# Editing a nanobody against a Rad51-like protein from Chloroflexota

The target was a Chloroflexota protein containing the C-terminal domain found in Rad51-like DNA recombination and repair proteins.

Target sequence (possibly a single domain): MDGSLQLSPRQLHLVLAPHRAQRQMMTVLTARLAVTGQVRLVDAGNCFDGYGLARQLRQQTSYWQAALERVSVARAFTCYQVETLLTESVSGFSPVLVLNLLDTFYDENVKLSERLRLLEVSLAELRRLCRAASVAVSASLPARGQPGELLEILAGAAGQVWSFEEPQPAEPLRLF

Starting nanobody (numbered sequentially, not by an antibody scheme): EVQLVESGGGLVQAGGSLRLSCVASGITDSNYLMAWYRQPPGNERDWVATIINPAIAYADSVKGRFTVSRDNAKNTLYLQMNSLEPEDTATYYCWDIKNKIWGQGTLVTVSS

A model of the two together, with the target as the first chain:
Amino acid sequence: MDGSLQLSPRQLHLVLAPHRAQRQMMTVLTARLAVTGQVRLVDAGNCFDGYGLARQLRQQTSYWQAALERVSVARAFTCYQVETLLTESVSGFSPVLVLNLLDTFYDENVKLSERLRLLEVSLAELRRLCRAASVAVSASLPARGQPGELLEILAGAAGQVWSFEEPQPAEPLRLF
Amino acid sequence: EVQLVESGGGLVQAGGSLRLSCVASGITDSNYLMAWYRQPPGNERDWVATIINPAIAYADSVKGRFTVSRDNAKNTLYLQMNSLEPEDTATYYCWDIKNKIWGQGTLVTVSS
Repeated sequence: MDGSLQLSPRQLHLVLAPHRAQRQMMTVLTARLAVTGQVRLVDAGNCFDGYGLARQLRQQTSYWQAALERVSVARAFTCYQVETLLTESVSGFSPVLVLNLLDTFYDENVKLSERLRLLEVSLAELRRLCRAASVAVSASLPARGQPGELLEILAGAAGQVWSFEEPQPAEPLRLF
Repeated sequence: EVQLVESGGGLVQAGGSLRLSCVASGITDSNYLMAWYRQPPGNERDWVATIINPAIAYADSVKGRFTVSRDNAKNTLYLQMNSLEPEDTATYYCWDIKNKIWGQGTLVTVSS
């Protein structure tokens, strides 16, 4: 697994990986960015790892407490809250990281047509933030019963996609 | 400009196998963002599989029976369909996610 994700300025990046791997990669990325600046996190999948972040920062700097304080975290529990948090985010140069974006969009209690609409609006807001900041979003493959169209819309909107497969699938897959 | 041409459809008995091909011409995305969809007669298009290389996701109804693969040298996406059922009868389309381009489709008929 490549632990060295390099964000390009003013571009939307997608990290597509299994839940544990994406948590690890996004924590390492957050720590690296926080060493030198403010980082704005939106936790859309209840996956923010505060202990892991502190551990990463301690390994990188003696000023790890200050670096930790440069990370702001907002949590979203619904796809409506994801859209609201992104709409209310002001333009600026500080990176924006959205953890497990699609998790709240898989809520079957919201009609798929509305979830698709909210995702398109959220992506428009992410593109707005990209005018000044680097933006990264993580997601997993759709699980059983979840629609594939949400991931396709997200992946189509990203300027850079890093995609990782399951390490041990239920049956062998042939990949190129 | 990207163009997609599917082939390999036909009539097959239940329990049989077919392999569909989708040949892409033009410049493709470096991440290879493609999908398979199908449209049963008289119905809406249904999602079958998405490839965001190397990750592949499948719809529940085809998982374990269908396999997506790619031949980079031929710029061709494959859909291997095994253990076919009459419910798999549909026109199959490939979809270029980034360029938002559909192929023309290839008909698969599975007889009981």

All structures and binding effects here were predicted by computation, and none was measured.

## Trial 1: Tyr32Phe

Binder Tyr32, in CDR1, had no consistent contact with the target. Tyr32Phe was worth a look, because it improved predicted binding. Phe32 made no consistent contact either, so the interface did not explain why removing the hydroxyl helped. The variant became the parent sequence, the running best on which further edits were made.

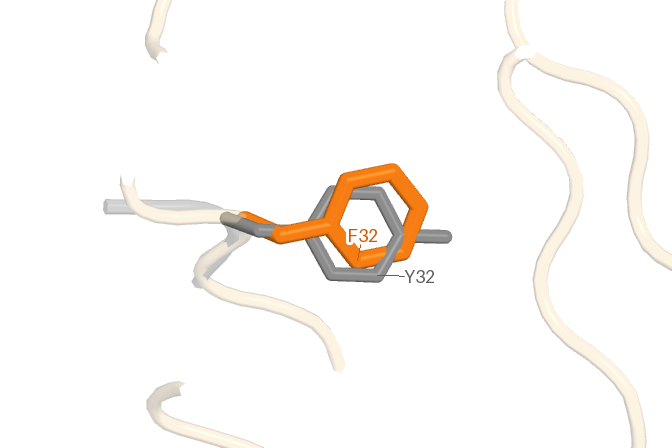
Tyr32Phe, with the old side chain gray and the new one orange; target residues, blue in the close-ups, are too distant to appear here. The close-ups each come from a single predicted structure, whose polar contacts are dashed; the description keeps to bonds found in a majority of the models.

## Trial 2: Asn53Pro/Ala55Val/Lys98Arg

In CDR2, Asn53 grazed target Ser163 and Ala55 rested on target Leu141, while CDR3 Lys98 hydrogen-bonded to the target backbone at Ala158. Bearing these substitutions, the binder was predicted to bind far less strongly, and they were dropped.

Pro53 and Arg98 kept the old contacts, and Val55 added target Leu16, Ser163 and Glu165, but binder Asn31 lost its hydrogen bond to the backbone of target Val161. Proline or the branched valine may have strained CDR2, though no single edit could be blamed.

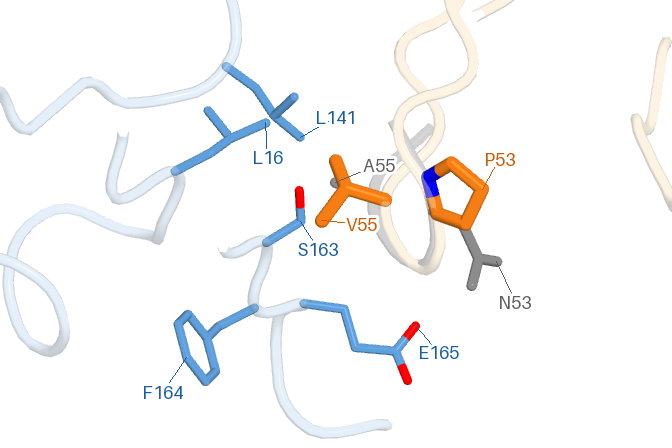
Ala55Val and Asn53Pro with target Leu16, Leu141 and Ser163 to Glu165.

## Trial 3: Ile56Trp

CDR2 Ile56 only brushed target Leu141. For the Ile56Trp variant, predicted binding deteriorated sharply, and it was discarded. No reliable complex emerged, so any explanation was tentative, but the bulky indole may have disturbed the loop.

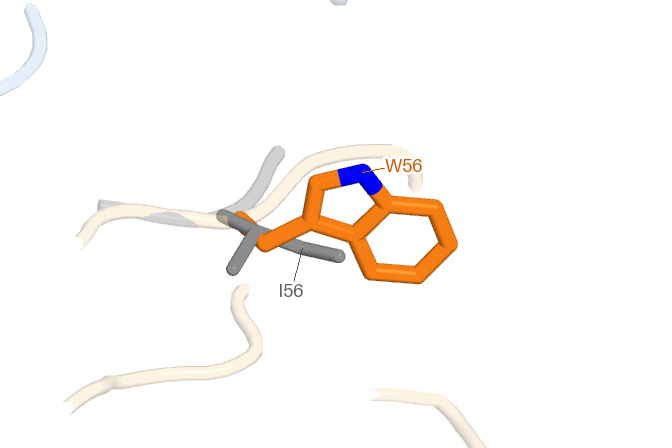
Ile56Trp laid onto the parent's pose, with no target residue near enough to draw.

## Trial 4: Ala35Asn/Asn53Gln/Ala55Asn

CDR1 Ala35 lay at the edge of target Glu152, Asn53 grazed target Ser163, and Ala55 sat against target Leu141. On this prediction, the combined edits would make binding much weaker, so the parent sequence stayed.

Asn35 and Gln53 remained marginal, while Asn55 added hydrogen bonds to target Ser163 and the Phe164 backbone. However, binder Trp47 and Thr50 lost their hydrogen bonds to target Glu152, which bonded to binder Trp95 instead. That rearrangement plausibly cost more than the new bonds returned.

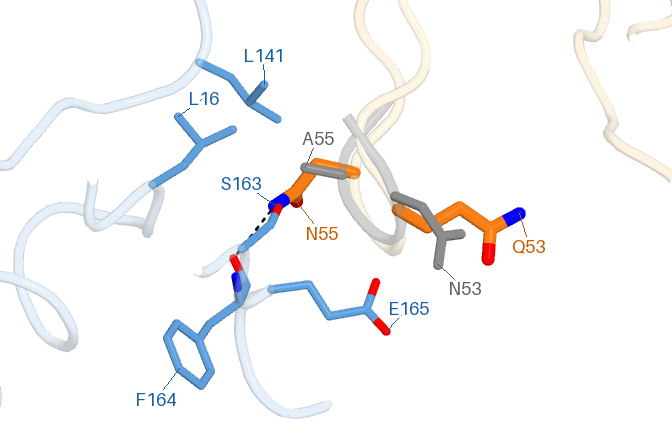
Ala55Asn and Asn53Gln with target Leu16, Leu141 and Ser163 to Glu165.

## Trial 5: Ala35His/Thr50Lys/Ile97Leu

These positions surrounded target Glu152: Ala35 skimmed it, CDR2 Thr50 hydrogen-bonded to it, and CDR3 Ile97 lay against it. The combination severely impaired predicted binding and was rejected. The binder could not be placed with confidence. Lysine might seem a natural partner for glutamate, but the larger side chains may have overfilled the space around it.

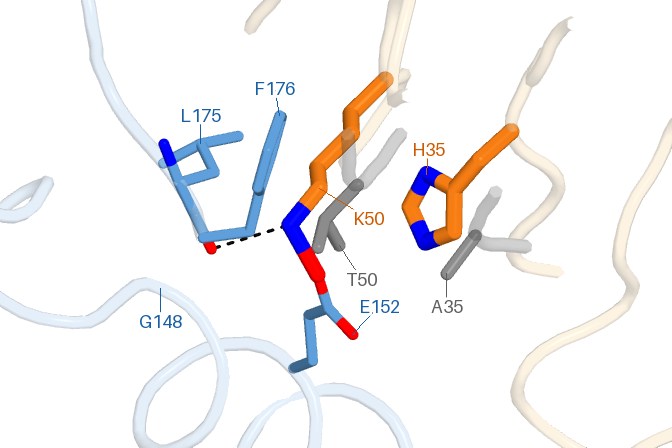
Thr50Lys and Ala35His with target Gly148, Glu152, Leu175 and Phe176.

## Trial 6: Ile52Met

CDR2 Ile52 nestled against target Leu16, Leu151 and Ala155, and its backbone hydrogen-bonded to target Ser163. With methionine there, the binder was expected to bind far less strongly, so isoleucine stayed. There was no dependable pose to inspect. Both residues are hydrophobic, which suggested that isoleucine's compact, branched shape mattered.

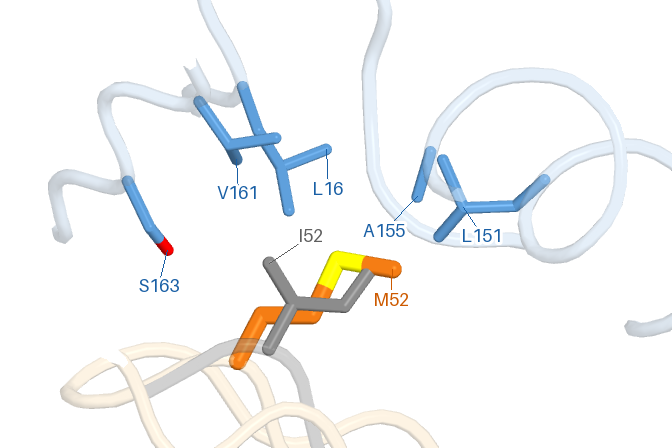
Ile52Met with target Leu16, Leu151, Ala155, Val161 and Ser163.

## Trial 7: Pro54Gly

CDR2 Pro54 lay along target Ser163, Phe164 and Glu165. For the Pro54Gly variant, modelled binding improved, making it the new parent sequence.

Gly54 only brushed target Ser163 and Glu165, and binder Asn53 replaced Asn31 in hydrogen-bonding to the backbone of target Val161. A looser loop may have settled differently against the target strand, but the contacts offered no firm explanation.

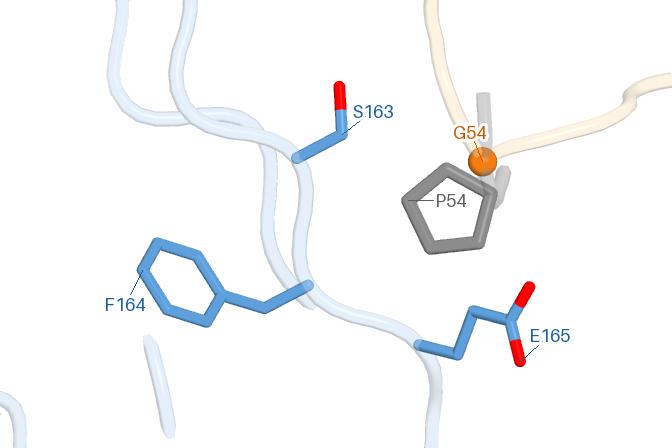
Pro54Gly with target Ser163, Phe164 and Glu165.

## Trial 8: Ala57Thr

CDR2 Ala57 sat against Leu141 and Pro142 in a target loop. On this prediction, Ala57Thr would make binding much weaker, and it was not kept. Thr57 touched the same residues, so the contacts alone did not account for the loss. A larger, partly polar side chain probably suited this nonpolar spot poorly.

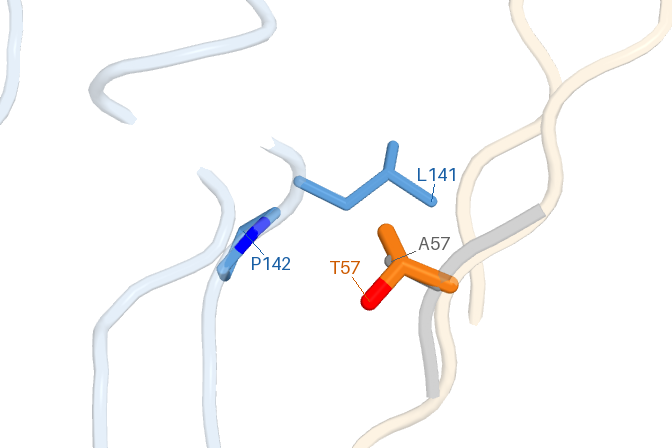
Ala57Thr with target Leu141 and Pro142.

## Trial 9: Gly54Arg

Binder Gly54 made only glancing contact with target Ser163 and Glu165. Gly54Arg hardly moved predicted binding, so the parent sequence stayed.

Arg54 just reached target Phe176 and formed no salt bridge with Glu165, while binder Asn53 lost its hydrogen bond to target Val161. Position 54 seemed exposed enough to accept very different side chains.

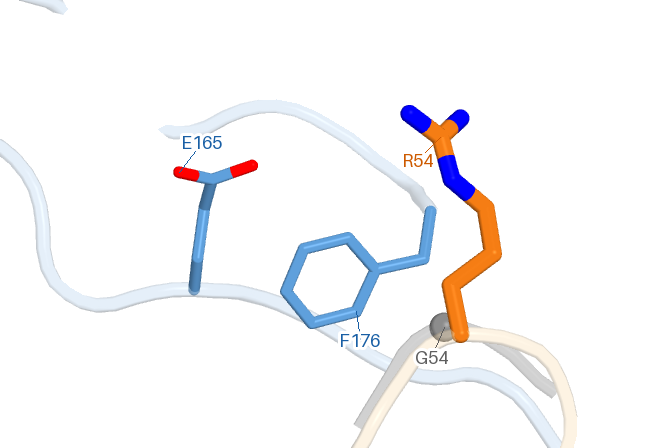
Gly54Arg with target Glu165 and Phe176.

## Trial 10: Ile52Met

This edit returned, now with Gly54 nearby. Binder Ile52 still covered target Leu16, Leu151 and Ala155 and bonded through its backbone to target Ser163. Bearing Met52, the binder was predicted to bind much less strongly, and the edit was again dropped.

This time Met52 kept all those contacts, and binder Asn31 gained hydrogen bonds to the target backbone at Gly159 and Val161. The contacts therefore did not explain the loss, though flexible methionine may have fitted less snugly than isoleucine.

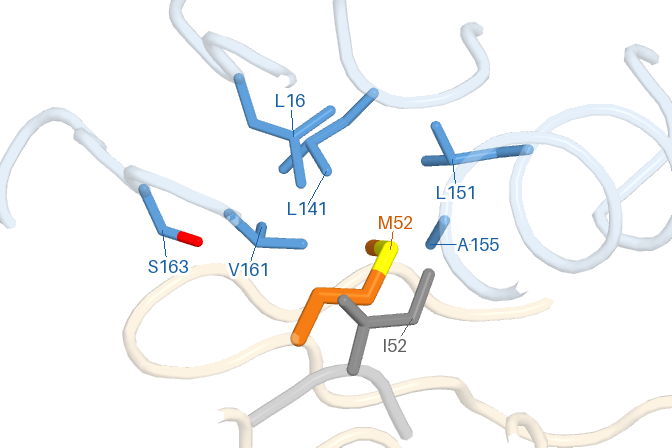
Ile52Met with target Leu16, Leu141, Leu151, Ala155, Val161 and Ser163.

## Trial 11: Asn31Gln/Leu33Met/Gly54Pro

In CDR1, Asn31 touched target Val161 and Leu33 touched target Ala155, while CDR2 Gly54 skimmed target Ser163 and Glu165. For this variant, computed binding improved, and all its edits entered the parent sequence.

Gln31 stayed on Val161, Met33 spanned both Ala155 and Val161, and the restored Pro54 lay against Ser163 and Glu165. Binder Trp47 gained target Pro147, although binder Asn53 lost its bond to Val161 and Lys98 let go of target Gly156. Broader nonpolar contact may have outweighed those losses, but no edit could be credited alone.

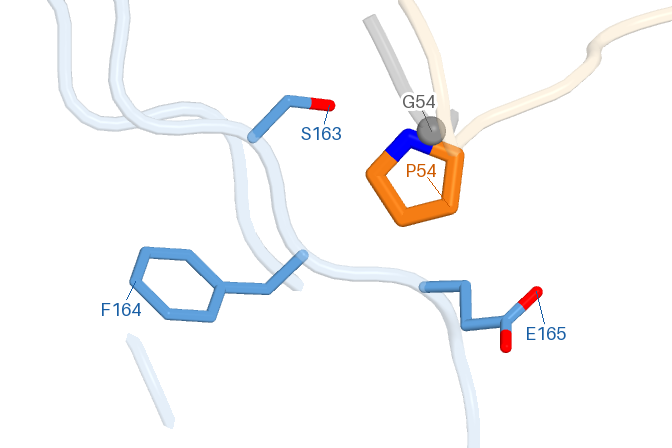
Gly54Pro with target Ser163, Phe164 and Glu165.

## Trial 12: Met33Glu

Binder Met33 bridged target Ala155 and Val161. On this prediction, Met33Glu would make binding far weaker, so it was rejected. The binder adopted a different pose, with Glu33 forming a salt bridge to target Arg127. Burying a carboxylate against the original nonpolar patch was presumably too costly.

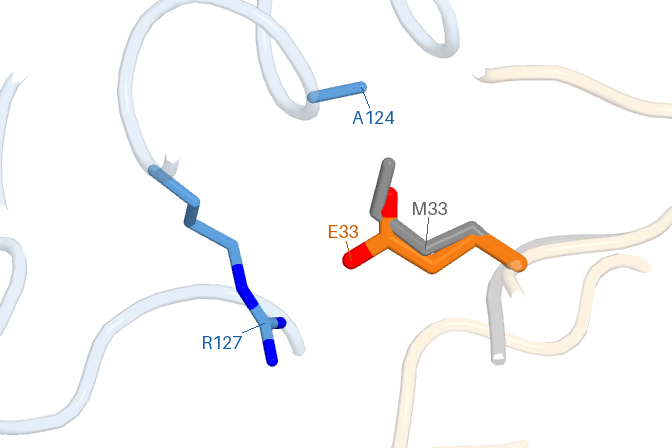
Met33Glu with target Ala124 and Arg127, the parent binder laid onto the variant's pose.

## Trial 13: Ala35Lys/Thr50Tyr/Ile52Tyr

Binder Ala35 bordered target Glu152, Thr50 hydrogen-bonded to it, and Ile52 covered target Leu16, Leu151 and Ala155. Together these edits greatly impaired predicted binding and were discarded. No trustworthy pose was found. Every replacement was larger, so crowding against the target helix was a plausible cause.

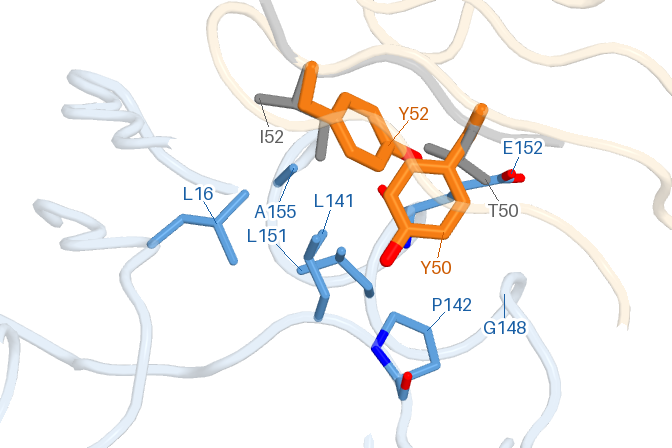
Ile52Tyr and Thr50Tyr laid onto the parent's pose, near target Leu16, Leu151, Glu152 and Ala155.

## Trial 14: Met33Phe

Binder Met33 lay across target Ala155 and Val161. Bearing Met33Phe, the binder was expected to bind less strongly, so methionine stayed.

Phe33 kept Val161 but lost Ala155, while binder Gln31 and Ala55 picked up target Gln160 and Leu16, respectively. A rigid ring apparently followed this surface less well than a flexible chain.

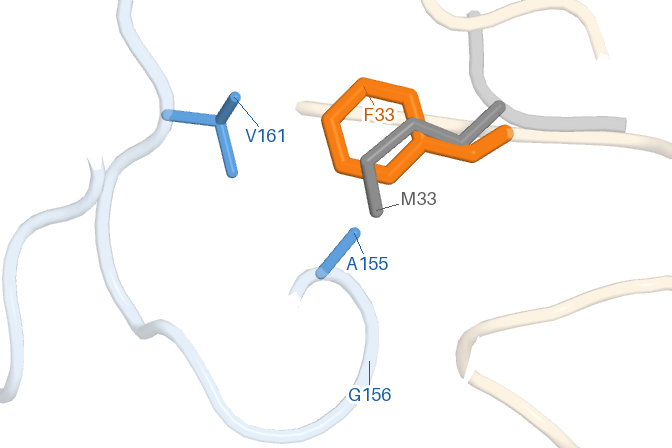
Met33Phe with target Ala155, Gly156 and Val161.

## Trial 15: Thr50Pro

Binder Thr50 both leaned on and hydrogen-bonded to target Glu152. For the Thr50Pro variant, predicted binding deteriorated badly, and it was dropped.

Pro50 still touched Glu152 but had no donor to offer it. The pose shifted, binder Trp47 also lost its bond to Glu152, and binder Tyr37 left target Glu149. Proline probably both removed a partner for the carboxylate and distorted the binder's strand.

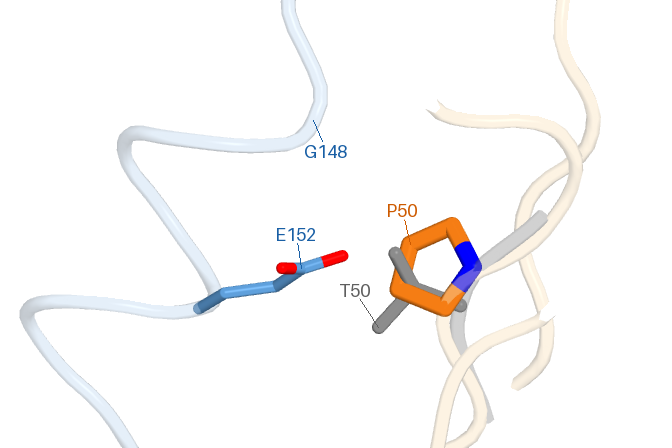
Thr50Pro with target Gly148 and Glu152.

## Trial 16: Phe32Tyr

Binder Phe32 had no lasting target contact. On this prediction, restoring tyrosine would leave binding about the same, and phenylalanine was retained. Tyr32 also stayed clear of the target, suggesting that the benefit in trial 1 depended on the surrounding sequence or was not robust.

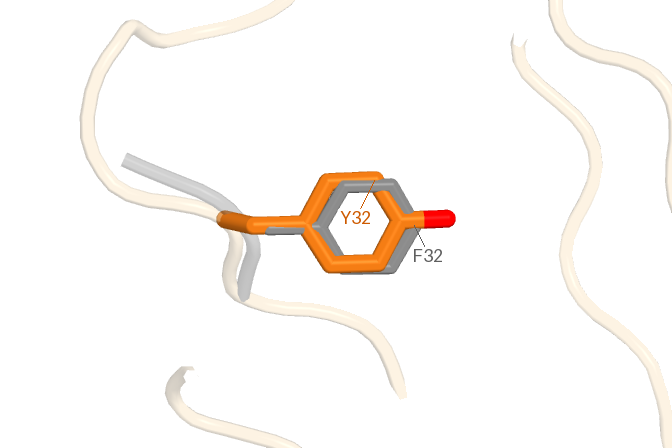
Phe32Tyr, with no target residue close enough to show.

## Trial 17: Thr50Leu/Asn53Lys/Ile97Pro

Binder Thr50 hydrogen-bonded to target Glu152, Asn53 grazed target Ser163, and Ile97 touched target Glu152 and Ala155. This combination impaired predicted binding and was not adopted.

Leu50 reached target Leu151 but could not hydrogen-bond to Glu152, which gained a bond from binder Trp95. Lys53 remained peripheral, Pro97 lost target Ala155, and binder Met33 lost target Val161. The missing hydroxyl and thinner nonpolar contact may both have contributed.

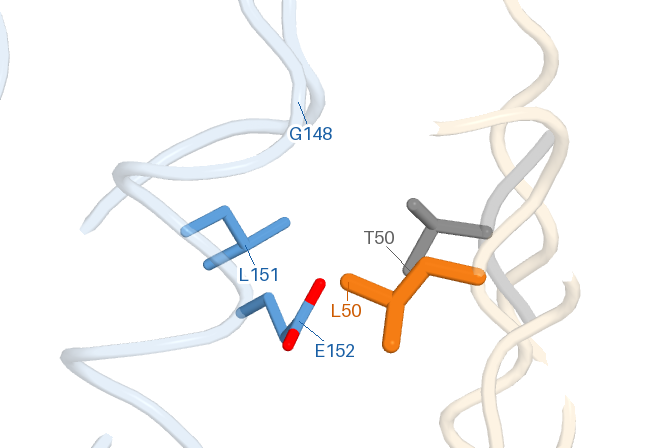
Thr50Leu with target Gly148, Leu151 and Glu152.

## Trial 18: Thr50Ser/Pro54Lys/Ile56Gln

Binder Thr50 bonded to target Glu152, Pro54 rested on target Ser163 and Glu165, and Ile56 brushed target Leu141. Bearing these substitutions, the binder was predicted to bind less strongly, so the parent sequence stayed.

Ser50 preserved the hydrogen bond, Lys54 only skimmed Ser163, and Gln56 remained marginal. Binder Gln31 and Asn53 gained bonds to the target backbone, but binder Trp47 lost target Pro147. Reduced packing may have been responsible, though the edits could not be separated.

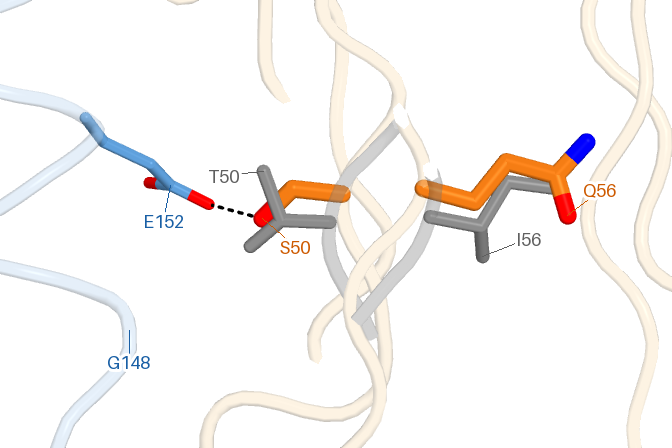
Thr50Ser and Ile56Gln with target Gly148 and Glu152.

## The best design and what the target wants

The best design came from trial 11 and differed from the start by Asn31Gln/Tyr32Phe/Leu33Met. It was predicted to bind far better than the starting nanobody, with a confidently modelled interface.

Final sequence: EVQLVESGGGLVQAGGSLRLSCVASGITDSQFMMAWYRQPPGNERDWVATIINPAIAYADSVKGRFTVSRDNAKNTLYLQMNSLEPEDTATYYCWDIKNKIWGQGTLVTVSS

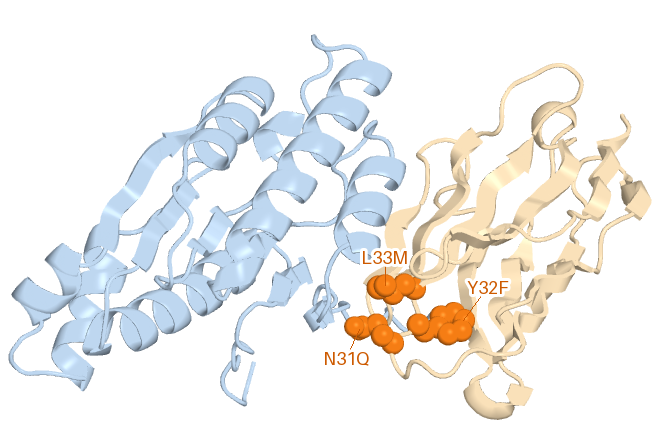
The final complex, with the target pale blue, the binder pale orange and side chains that differ from the start as orange spheres.

The predictions favored hydrogen-bond donors around target Glu152, supplied by binder Tyr37, Trp47 and Thr50, with small Ala35 alongside. Every variant that replaced Thr50 or enlarged Ala35 fared worse, although only Thr50Pro was tested alone.

On the neighboring nonpolar surface, they favored branched Ile52 against target Leu16, Leu151 and Ala155, flexible Met33 across Ala155 and Val161, and small Ala57 against Leu141 and Pro142. Binder Gln31, Ala55 and Ile97 added packing, and Asp60 met target Arg144 and Gly145, but none of these was tested in isolation. Positions 32 and 54 were comparatively forgiving.

The predictions disfavored methionine at 52, glutamate or phenylalanine at 33, proline at 50, tryptophan at 56 and threonine at 57. Extra contacts often accompanied weaker predicted binding, so a close fit appeared to matter more than added bonds.